Student: Which surface of the target does this minibinder cover? The target is an Xcc1710-like domain-containing protein from Pseudomonadota.

Target sequence: MVTADRKVIQSYGKNGFKISNENFTGPILVFPSLVTAWDVPETPKDLEITHFAPLIGADDVDVVLFGGGEKAVFLPPDIREMLNAQGLAVESMDTGAACRTYNVLLAEERRIAAALYPTQ

Starting binder: MSEEEIERLVRRLTKEERVRLVIDFFRLVPPMEDEDPDWYKAYFIGGDGAKEAEYLVSQASGEMSEEERRIILALLREIEREARRR

Co-folded model of the target and the binder:
């Protein structure tokens, strides 16, 4: 059993992220206890409901902070409604805002995950 | 509002209200450059949170009333204080 360390986002950039002293390249999903690659198109506008399957399957997530890169990318209403029906509230913002919001909400012990594109 | 009234308001916010305020606030905060080129800071809790909160509020874009700035500042300080107790 590893130490129960929460994943805290330290920095972000055009190539990836530094999270709890580890580097990650490309889009990622950040859960409080796990960081994983996010298998998605390079263009956030091409996202579909199936790309959110790992978040839908998680037992401990109510809110997804979606960082679309340098600017917010908003999901089509039908996709947002389908995610809401699965118990997920998706909040779209730029990646920097998502990283900062995630770190604050992690401190409040919220049931959250971050779904992040690099800023490029 | 007085400082005491703001602090009382913040302590009475529900968890859902706190989340919404934080999300709405950070949508207004531009990137802060890190020491490495093209990298940006995301770290907030666990550092000098009170000074970071003041800085972040000063950098928020868009129009926030003075009262809204005071409320979000008080909220960030309260969250940072709660995090330190763990």
């Amino acid at each position: 059993m590893v130490t129960a360390d929460r994943k805290v986002i330290q920095s972000y950039g055009k190539n990836g992220f530094k999270i709890s002293n580890e580097n990650f390249t490309g889009p990622i999903l950040v859960f409080p206890s796990l960081v994983t690659a996010w298998d998605v198109p390079e263009t956030p506008k091409d996202l579909e409901i199936t790309h959110f399957a790992p978040l839908i399957g998680a037992d401990d997530v109510d809110v997804v902070l979606f960082g679309g890169g340098e600017k917010a990318v908003f999901l089509p209403p039908d996709i947002r409604e389908m995610l809401n029906a699965q118990g997920l509230a998706v909040e779209s913002m730029d990646t920097g805002a998502a990283c900062r919001t995630y770190n604050v909400l992690l401190a409040e012990e919220r049931r959250i995950a971050a779904a992040l594109y690099p800023t490029q | 509002m007085s400082e005491e009234e703001i602090e009382r308001l913040v302590r009475r916010l529900t968890k859902e209200e706190r989340v919404r305020l934080v999300i709405d606030f950070f949508r207004l905060v531009p990137p802060m450059e890190d020491e490495d080129p093209d990298w940006y800071k995301a770290y907030f809790i666990g550092g000098d949170g009170a000074k970071e909160a003041e800085y972040l509020v000063s950098q928020a874009s868009g129009e926030m009333s003075e009262e809204e700035r005071r409320i979000i500042l008080a909220l960030l300080r309260e969250i940072e204080r709660e995090a330190r107790r763990r």

Tutor: It covers a target helix and the neighboring strands and loops. The binder's second helix lays Val19, Val22 and Phe26 along the target's Ala97 to Leu105 stretch, flanked by salt bridges to target Glu91, Glu108 and Arg110. Its third helix meets the target strand around Gln10 and Tyr12. All structures and outcomes here are computed, not measured.

Student: Is binding enhanced by the R27Q variant?

Tutor: No, predicted binding is greatly diminished. Binder Arg27, in the second helix, forms a salt bridge with target Glu91 and a hydrogen bond to the target's Ser92 backbone. Glutamine gives up the charge, which may matter in this setting, but the variant has no reliable placement to inspect. The starting design stays.

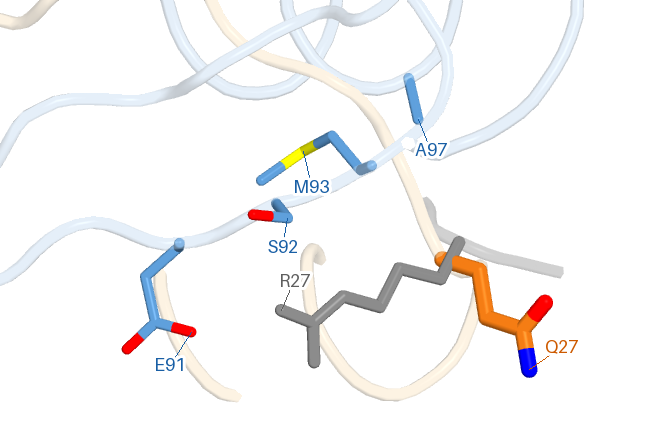
R27Q is overlaid on the earlier pose near target Glu91, Ser92 and Met93, with the old side chain gray, the new one orange and target residues blue. Here and below, any dashes link polar atoms that lie close in one sampled model; only those that persist from model to model count as bonds in the text.

Student: Is the variant with R27Q, M32L, P37V and K41Q going to bind worse?

Tutor: No, it is predicted to bind better, and all four changes carry forward. The binder shifts, and its Gln27 hydrogen-bonds to target Glu91 and Ser92 while touching Met93. In the binder's loop, Leu32 rests against target Arg100 and makes a backbone hydrogen bond to Tyr12. Binder Val37, unlike the proline it replaces, nestles against the target's Ile9, Gln10, Tyr12, Cys99 and Arg100. Binder position 41 goes from glancing contact to nothing steady. Better loop packing may offset the lost charge, though no single change can take the credit.

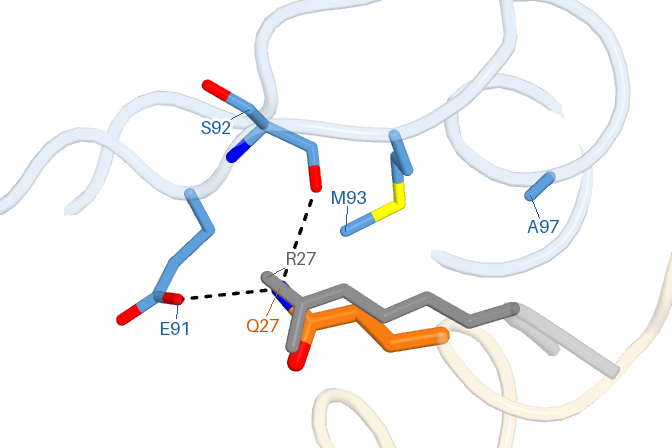
R27Q is shown beside target Glu91, Ser92 and Met93.

Student: Could I23E, P31L, V37I and I79M give the binder a tighter hold?

Tutor: No, a far looser hold is expected, and no dependable pose emerges. All four binder positions supply packing: Ile23 against target Leu65, Glu91 and Leu105, Pro31 against target Asp94, Val37 around target Gln10, and Ile79 against target Val104. A glutamate between leucines and another acid is a plausible liability, but its effect is not isolated.

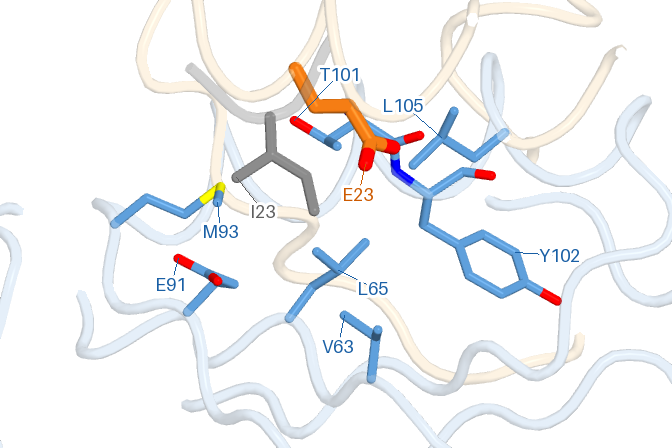
I23E is overlaid on the earlier pose among target Leu65, Glu91 and Leu105.

Student: Does the K15R and V37F variant outperform the best design so far?

Tutor: Yes, it outperforms in the predictions, and both changes are kept. In the binder's second helix, Arg15 lies against target Glu108, which lysine only grazes. Binder Phe37 gives up valine's packing and merely brushes target Gln10 and Ser11. However, binder Asp34 gains a hydrogen bond to target Tyr12 and a salt bridge with Arg100, while binder Glu35 reaches target Gly13. The benefit may come from a resettled loop, the new arginine, or both.

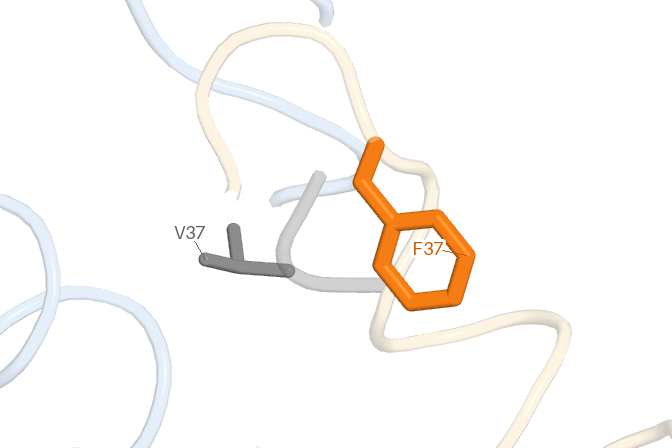
V37F is shown with the old binder overlaid on the new pose and no target residue close enough to draw.

Student: Do L32I and F37W enhance binding?

Tutor: No, computed binding is sharply diminished. Binder Ile32 still leans on target Arg100 and adds a backbone hydrogen bond to Tyr12, and binder Trp37 now reaches that arginine too. But binder Asp34 loses its hydrogen bond and salt bridge, and Glu35 leaves target Tyr12. The new contacts seem a poor trade for those of the acidic loop.

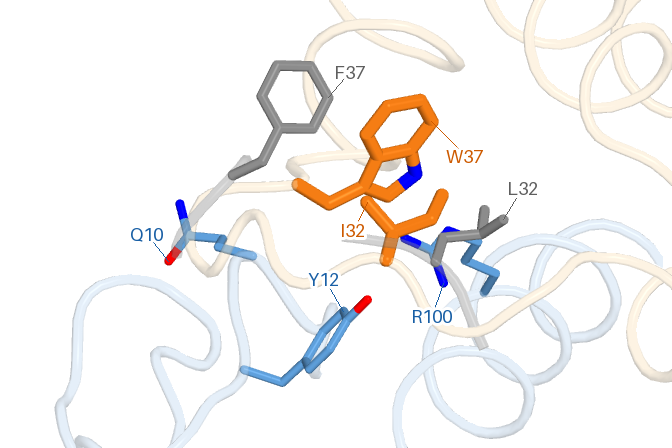
L32I and F37W are shown with target Gln10, Tyr12 and Arg100.

Student: Is the F26Q variant going to bind worse?

Tutor: Yes, far worse, by prediction. Binder Phe26, in the second helix, spreads its ring over target Arg100, Thr101 and Val104. Glutamine hydrogen-bonds to that arginine but lets go of the valine. The binder shifts, and its Ile23 parts from target Leu65 and Leu105. This patch apparently prefers a broad nonpolar face to extra hydrogen bonds.

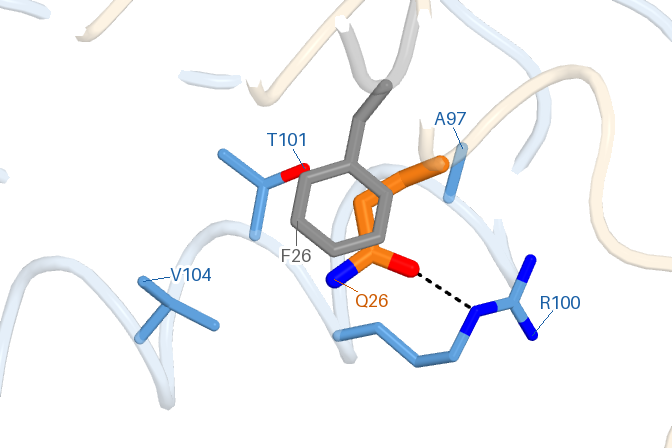
F26Q is shown against target Arg100, Thr101 and Val104.

Student: Could P31D with L56I tighten the hold?

Tutor: No, the modelled hold is much looser, and the binder's placement becomes uncertain. Its loop residue Pro31 sits against target Asp94, while Leu56, in its fourth helix, only skims target Arg100. Aspartate might repel the target's acid and relax a loop that proline stiffens, though L56I could contribute too.

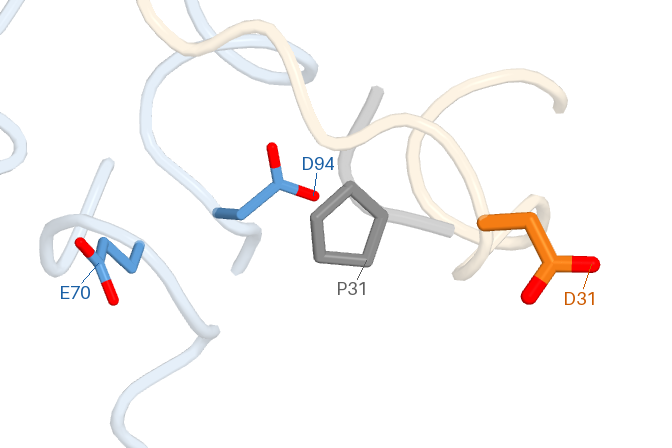
P31D is overlaid on the earlier pose near target Glu70 and Asp94.

Student: Does the D34S and E82K variant outperform the best design so far?

Tutor: No, it is predicted to underperform. Binder Ser34 still touches target Tyr12 but lacks aspartate's hydrogen bond to it and the salt bridge with target Arg100. Binder Glu35 also loses contacts. In the binder's fifth helix, Lys82 removes a like-charge pairing with target Glu108 but hardly reaches it. That relief probably fails to repay the loop's losses.

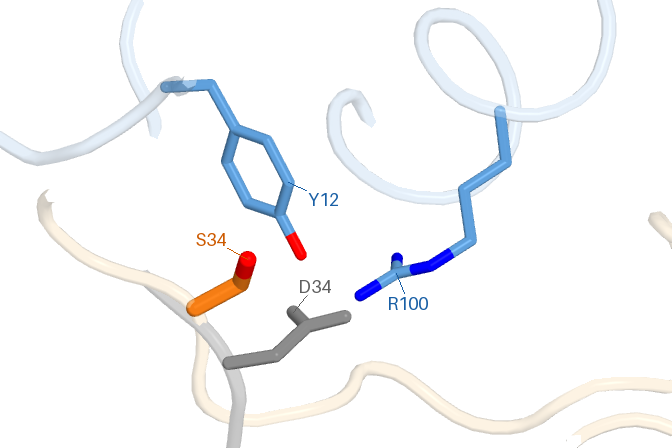
D34S is shown with target Tyr12 and Arg100.

Student: Is binding enhanced by D36E together with R86A?

Tutor: No, it is diminished in the model. Binder Asp36 pairs its backbone with that of target Tyr12, whereas Glu36 only grazes target Ser11. At the binder's tip, Ala86 drops arginine's contact with target Met1. Binder Glu35 also loses its salt bridge with target Lys14. The longer acid may disturb the loop despite keeping its charge, but either change could be responsible.

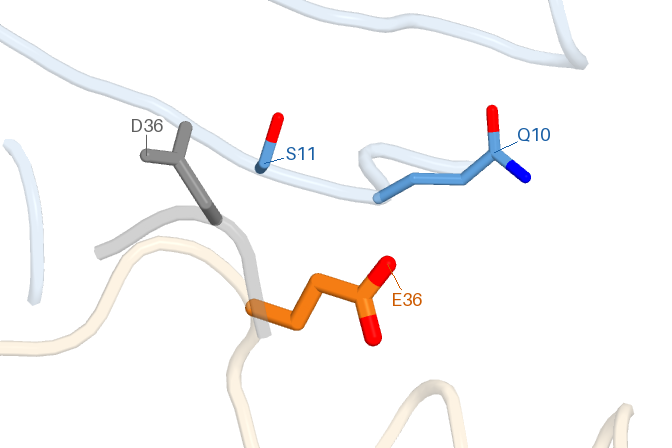
D36E is shown near target Gln10 and Ser11, with the old binder overlaid on the new pose.

Student: Is the variant with R15K, Q27R, F37P and S58E going to bind worse?

Tutor: Yes, it is expected to bind much worse. Binder Arg27 recovers its salt bridge with target Glu91, but binder Lys15, Pro37 and Glu58 have no lasting target contact. The binder shifts, separating its Ile23 from target Leu105 and its Pro31 from target Asp94, and breaking its Asp34 hydrogen bond to target Tyr12. The restored salt bridge seems unable to make up for that rearrangement.

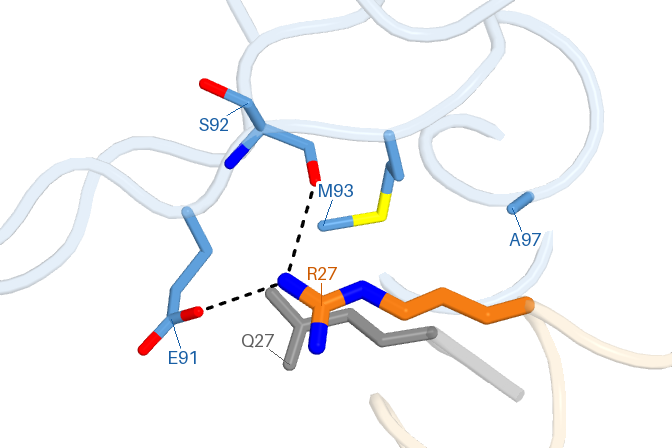
Q27R is shown beside target Glu91, Ser92 and Met93.

Student: Could I23W and F26Q give a tighter hold?

Tutor: No, the predicted hold is far looser, with no trustworthy pose. Binder Ile23 and Phe26 cover the patch containing target Leu65, Val104 and Leu105. Tryptophan may be too bulky there, but F26Q already fares badly alone, so this says little about I23W.

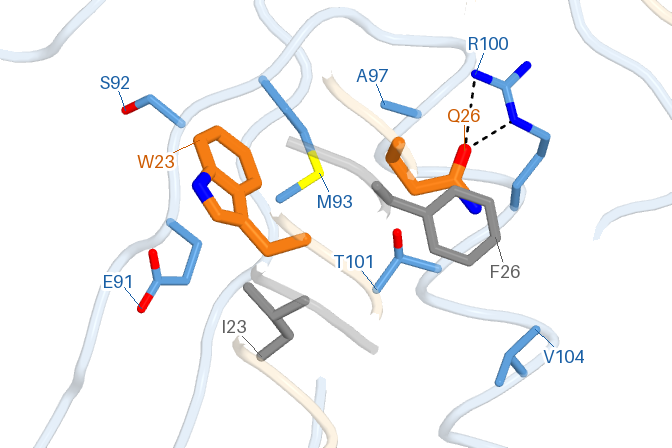
I23W and F26Q are shown with target Glu91, Met93, Arg100, Thr101 and Val104.

Student: Does the I6V variant outperform the best design so far?

Tutor: No, they are predicted to perform alike. Neither side chain, in the binder's first helix, steadily touches the target, which probably explains the tolerance. Binder Arg86 loses its contact with target Met1 at no evident cost. The change is not kept.

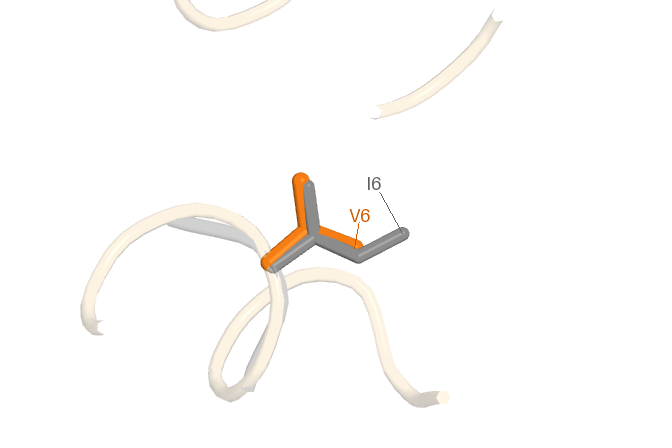
I6V is shown with no target residue close enough to draw.

Student: Is binding enhanced by D38E?

Tutor: No, modelled binding is diminished. In the binder's loop, Asp38 touches and hydrogen-bonds to target Gln10, while Glu38 finds no steady partner. Neighboring binder residues gain some packing, but Asp34 loses its hydrogen bond to target Tyr12, and Glu35 comes away from target Tyr12 and Gly13. With charge unchanged, side-chain length is the likely issue.

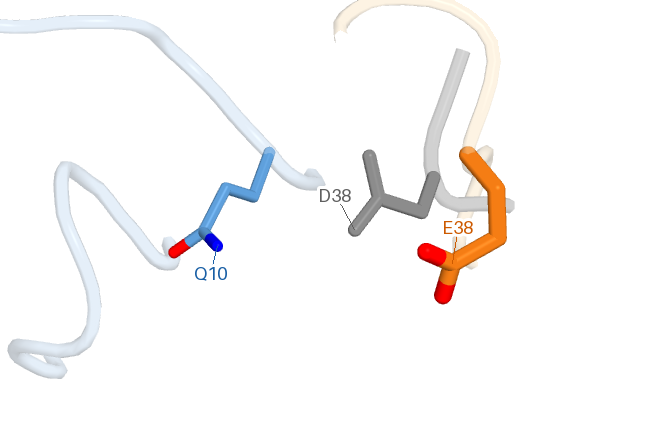
D38E is shown beside target Gln10.

Student: Is the V19A variant going to bind worse?

Tutor: No, better, according to the prediction, and it becomes the best design so far. Binder Val19 contacts target Leu105 and Glu109, whereas Ala19 meets target Arg110. Binder Glu16 gains a salt bridge with that arginine, and binder Phe44 and Leu56 settle against target Ala107 and Arg100, respectively. The binder's Arg15 and Ile23 give up some packing. A smaller side chain may let the second helix seat more comfortably.

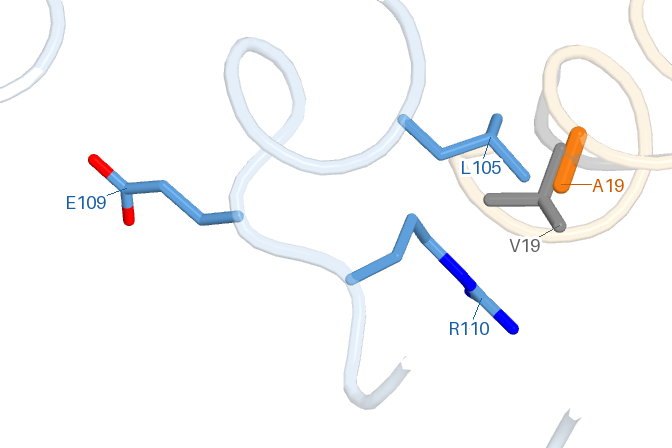
V19A is shown with target Leu105, Glu109 and Arg110.

Student: Could E35R give the binder a tighter hold?

Tutor: No, the computed hold is much looser. Binder Glu35 forms a salt bridge with target Lys14, hydrogen-bonds to Thr119 and lies against Tyr12 and Gly13. Arginine pairs with target Glu70 instead, while binder Asp34 leaves target Tyr12 and binder Gln27 loses its hydrogen bond to target Glu91. Reversing the charge appears to trade a whole network for one new pairing.

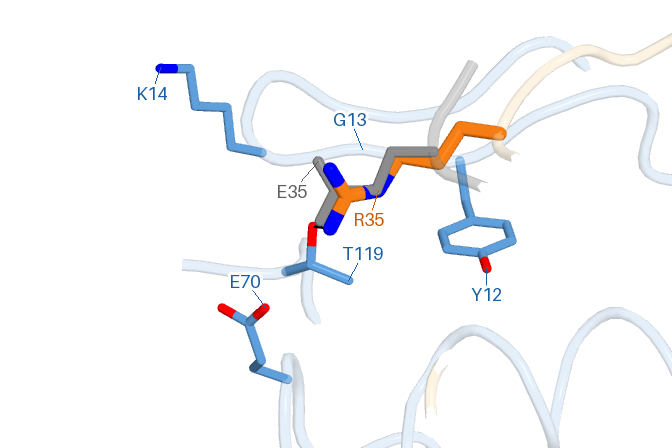
E35R is shown among target Tyr12, Gly13, Lys14, Glu70 and Thr119.

Student: Does the variant with E16D, E35W, Y40I and I79F outperform the best design so far?

Tutor: No, it is predicted to underperform by a wide margin, and it cannot be placed reliably on the target. Before the changes, binder Glu16 and Glu35 form salt bridges with target Arg110 and Lys14, respectively. Tyr40, in the binder's third helix, rests on target Val8 and Asn103, and binder Ile79 lies against target Val104 and Glu108. Losing the acid at position 35 is a plausible cause, given how E35R fares, but the other changes could share the blame.

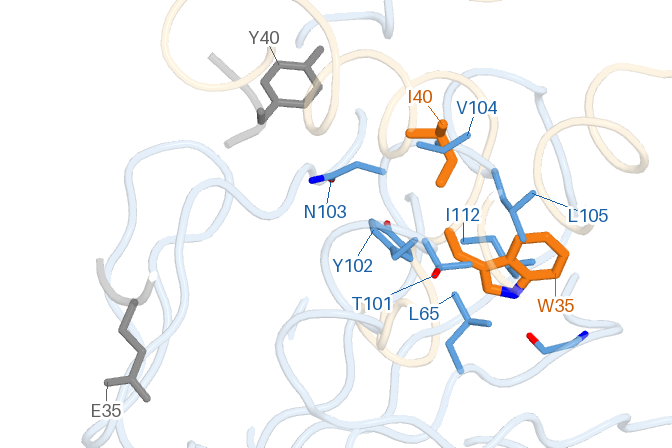
E35W and Y40I are overlaid on the earlier pose, with target residues including Leu65, Thr101, Asn103, Val104 and Leu105.

Student: Which design is best overall?

Tutor: The one carrying K15R, V19A, R27Q, M32L, P37F and K41Q. It is predicted to bind far better than the start, and its interface is modelled with confidence.

Its sequence: MSEEEIERLVRRLTREERARLVIDFFQLVPPLEDEDFDWYQAYFIGGDGAKEAEYLVSQASGEMSEEERRIILALLREIEREARRR

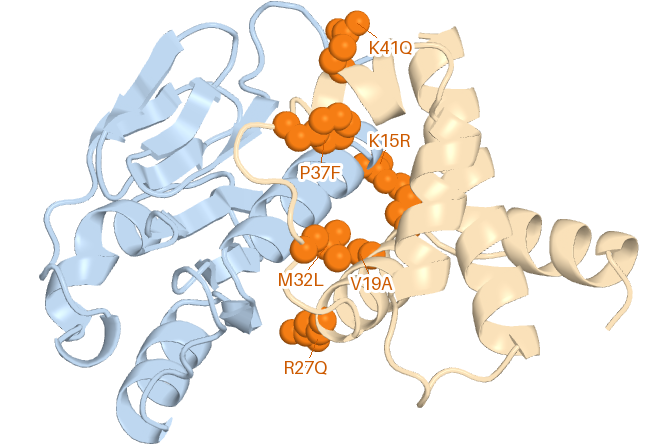
The final complex shows the target in pale blue and the binder in pale orange, with side chains that differ from the start as orange spheres.

Student: So what does this target want from a binder?

Tutor: The predictions favor a helix with a nonpolar face, followed by an acidic loop. On that binder helix, they favor aromatic Phe26 over target Arg100, Thr101 and Val104, and a small Ala19 beside target Arg110. Binder Val22 and Ile23 add aliphatic packing, and charged residues at 15, 16 and 18 meet target Glu108 and Arg110, though none of these is tested alone. Binder Gln27 suits target Glu91 only in the company of other changes.

In the binder's loop, they favor Glu35 facing target Lys14 and a short Asp38 at target Gln10. Combined changes also point to keeping Pro31 against target Asp94, Asp34 between target Tyr12 and Arg100, and Asp36 along the target's strand. They disfavor a polar replacement for binder Phe26, longer or charge-reversed replacements for the loop's acids, and new contacts that cost the loop its bonds to target Tyr12 and Arg100.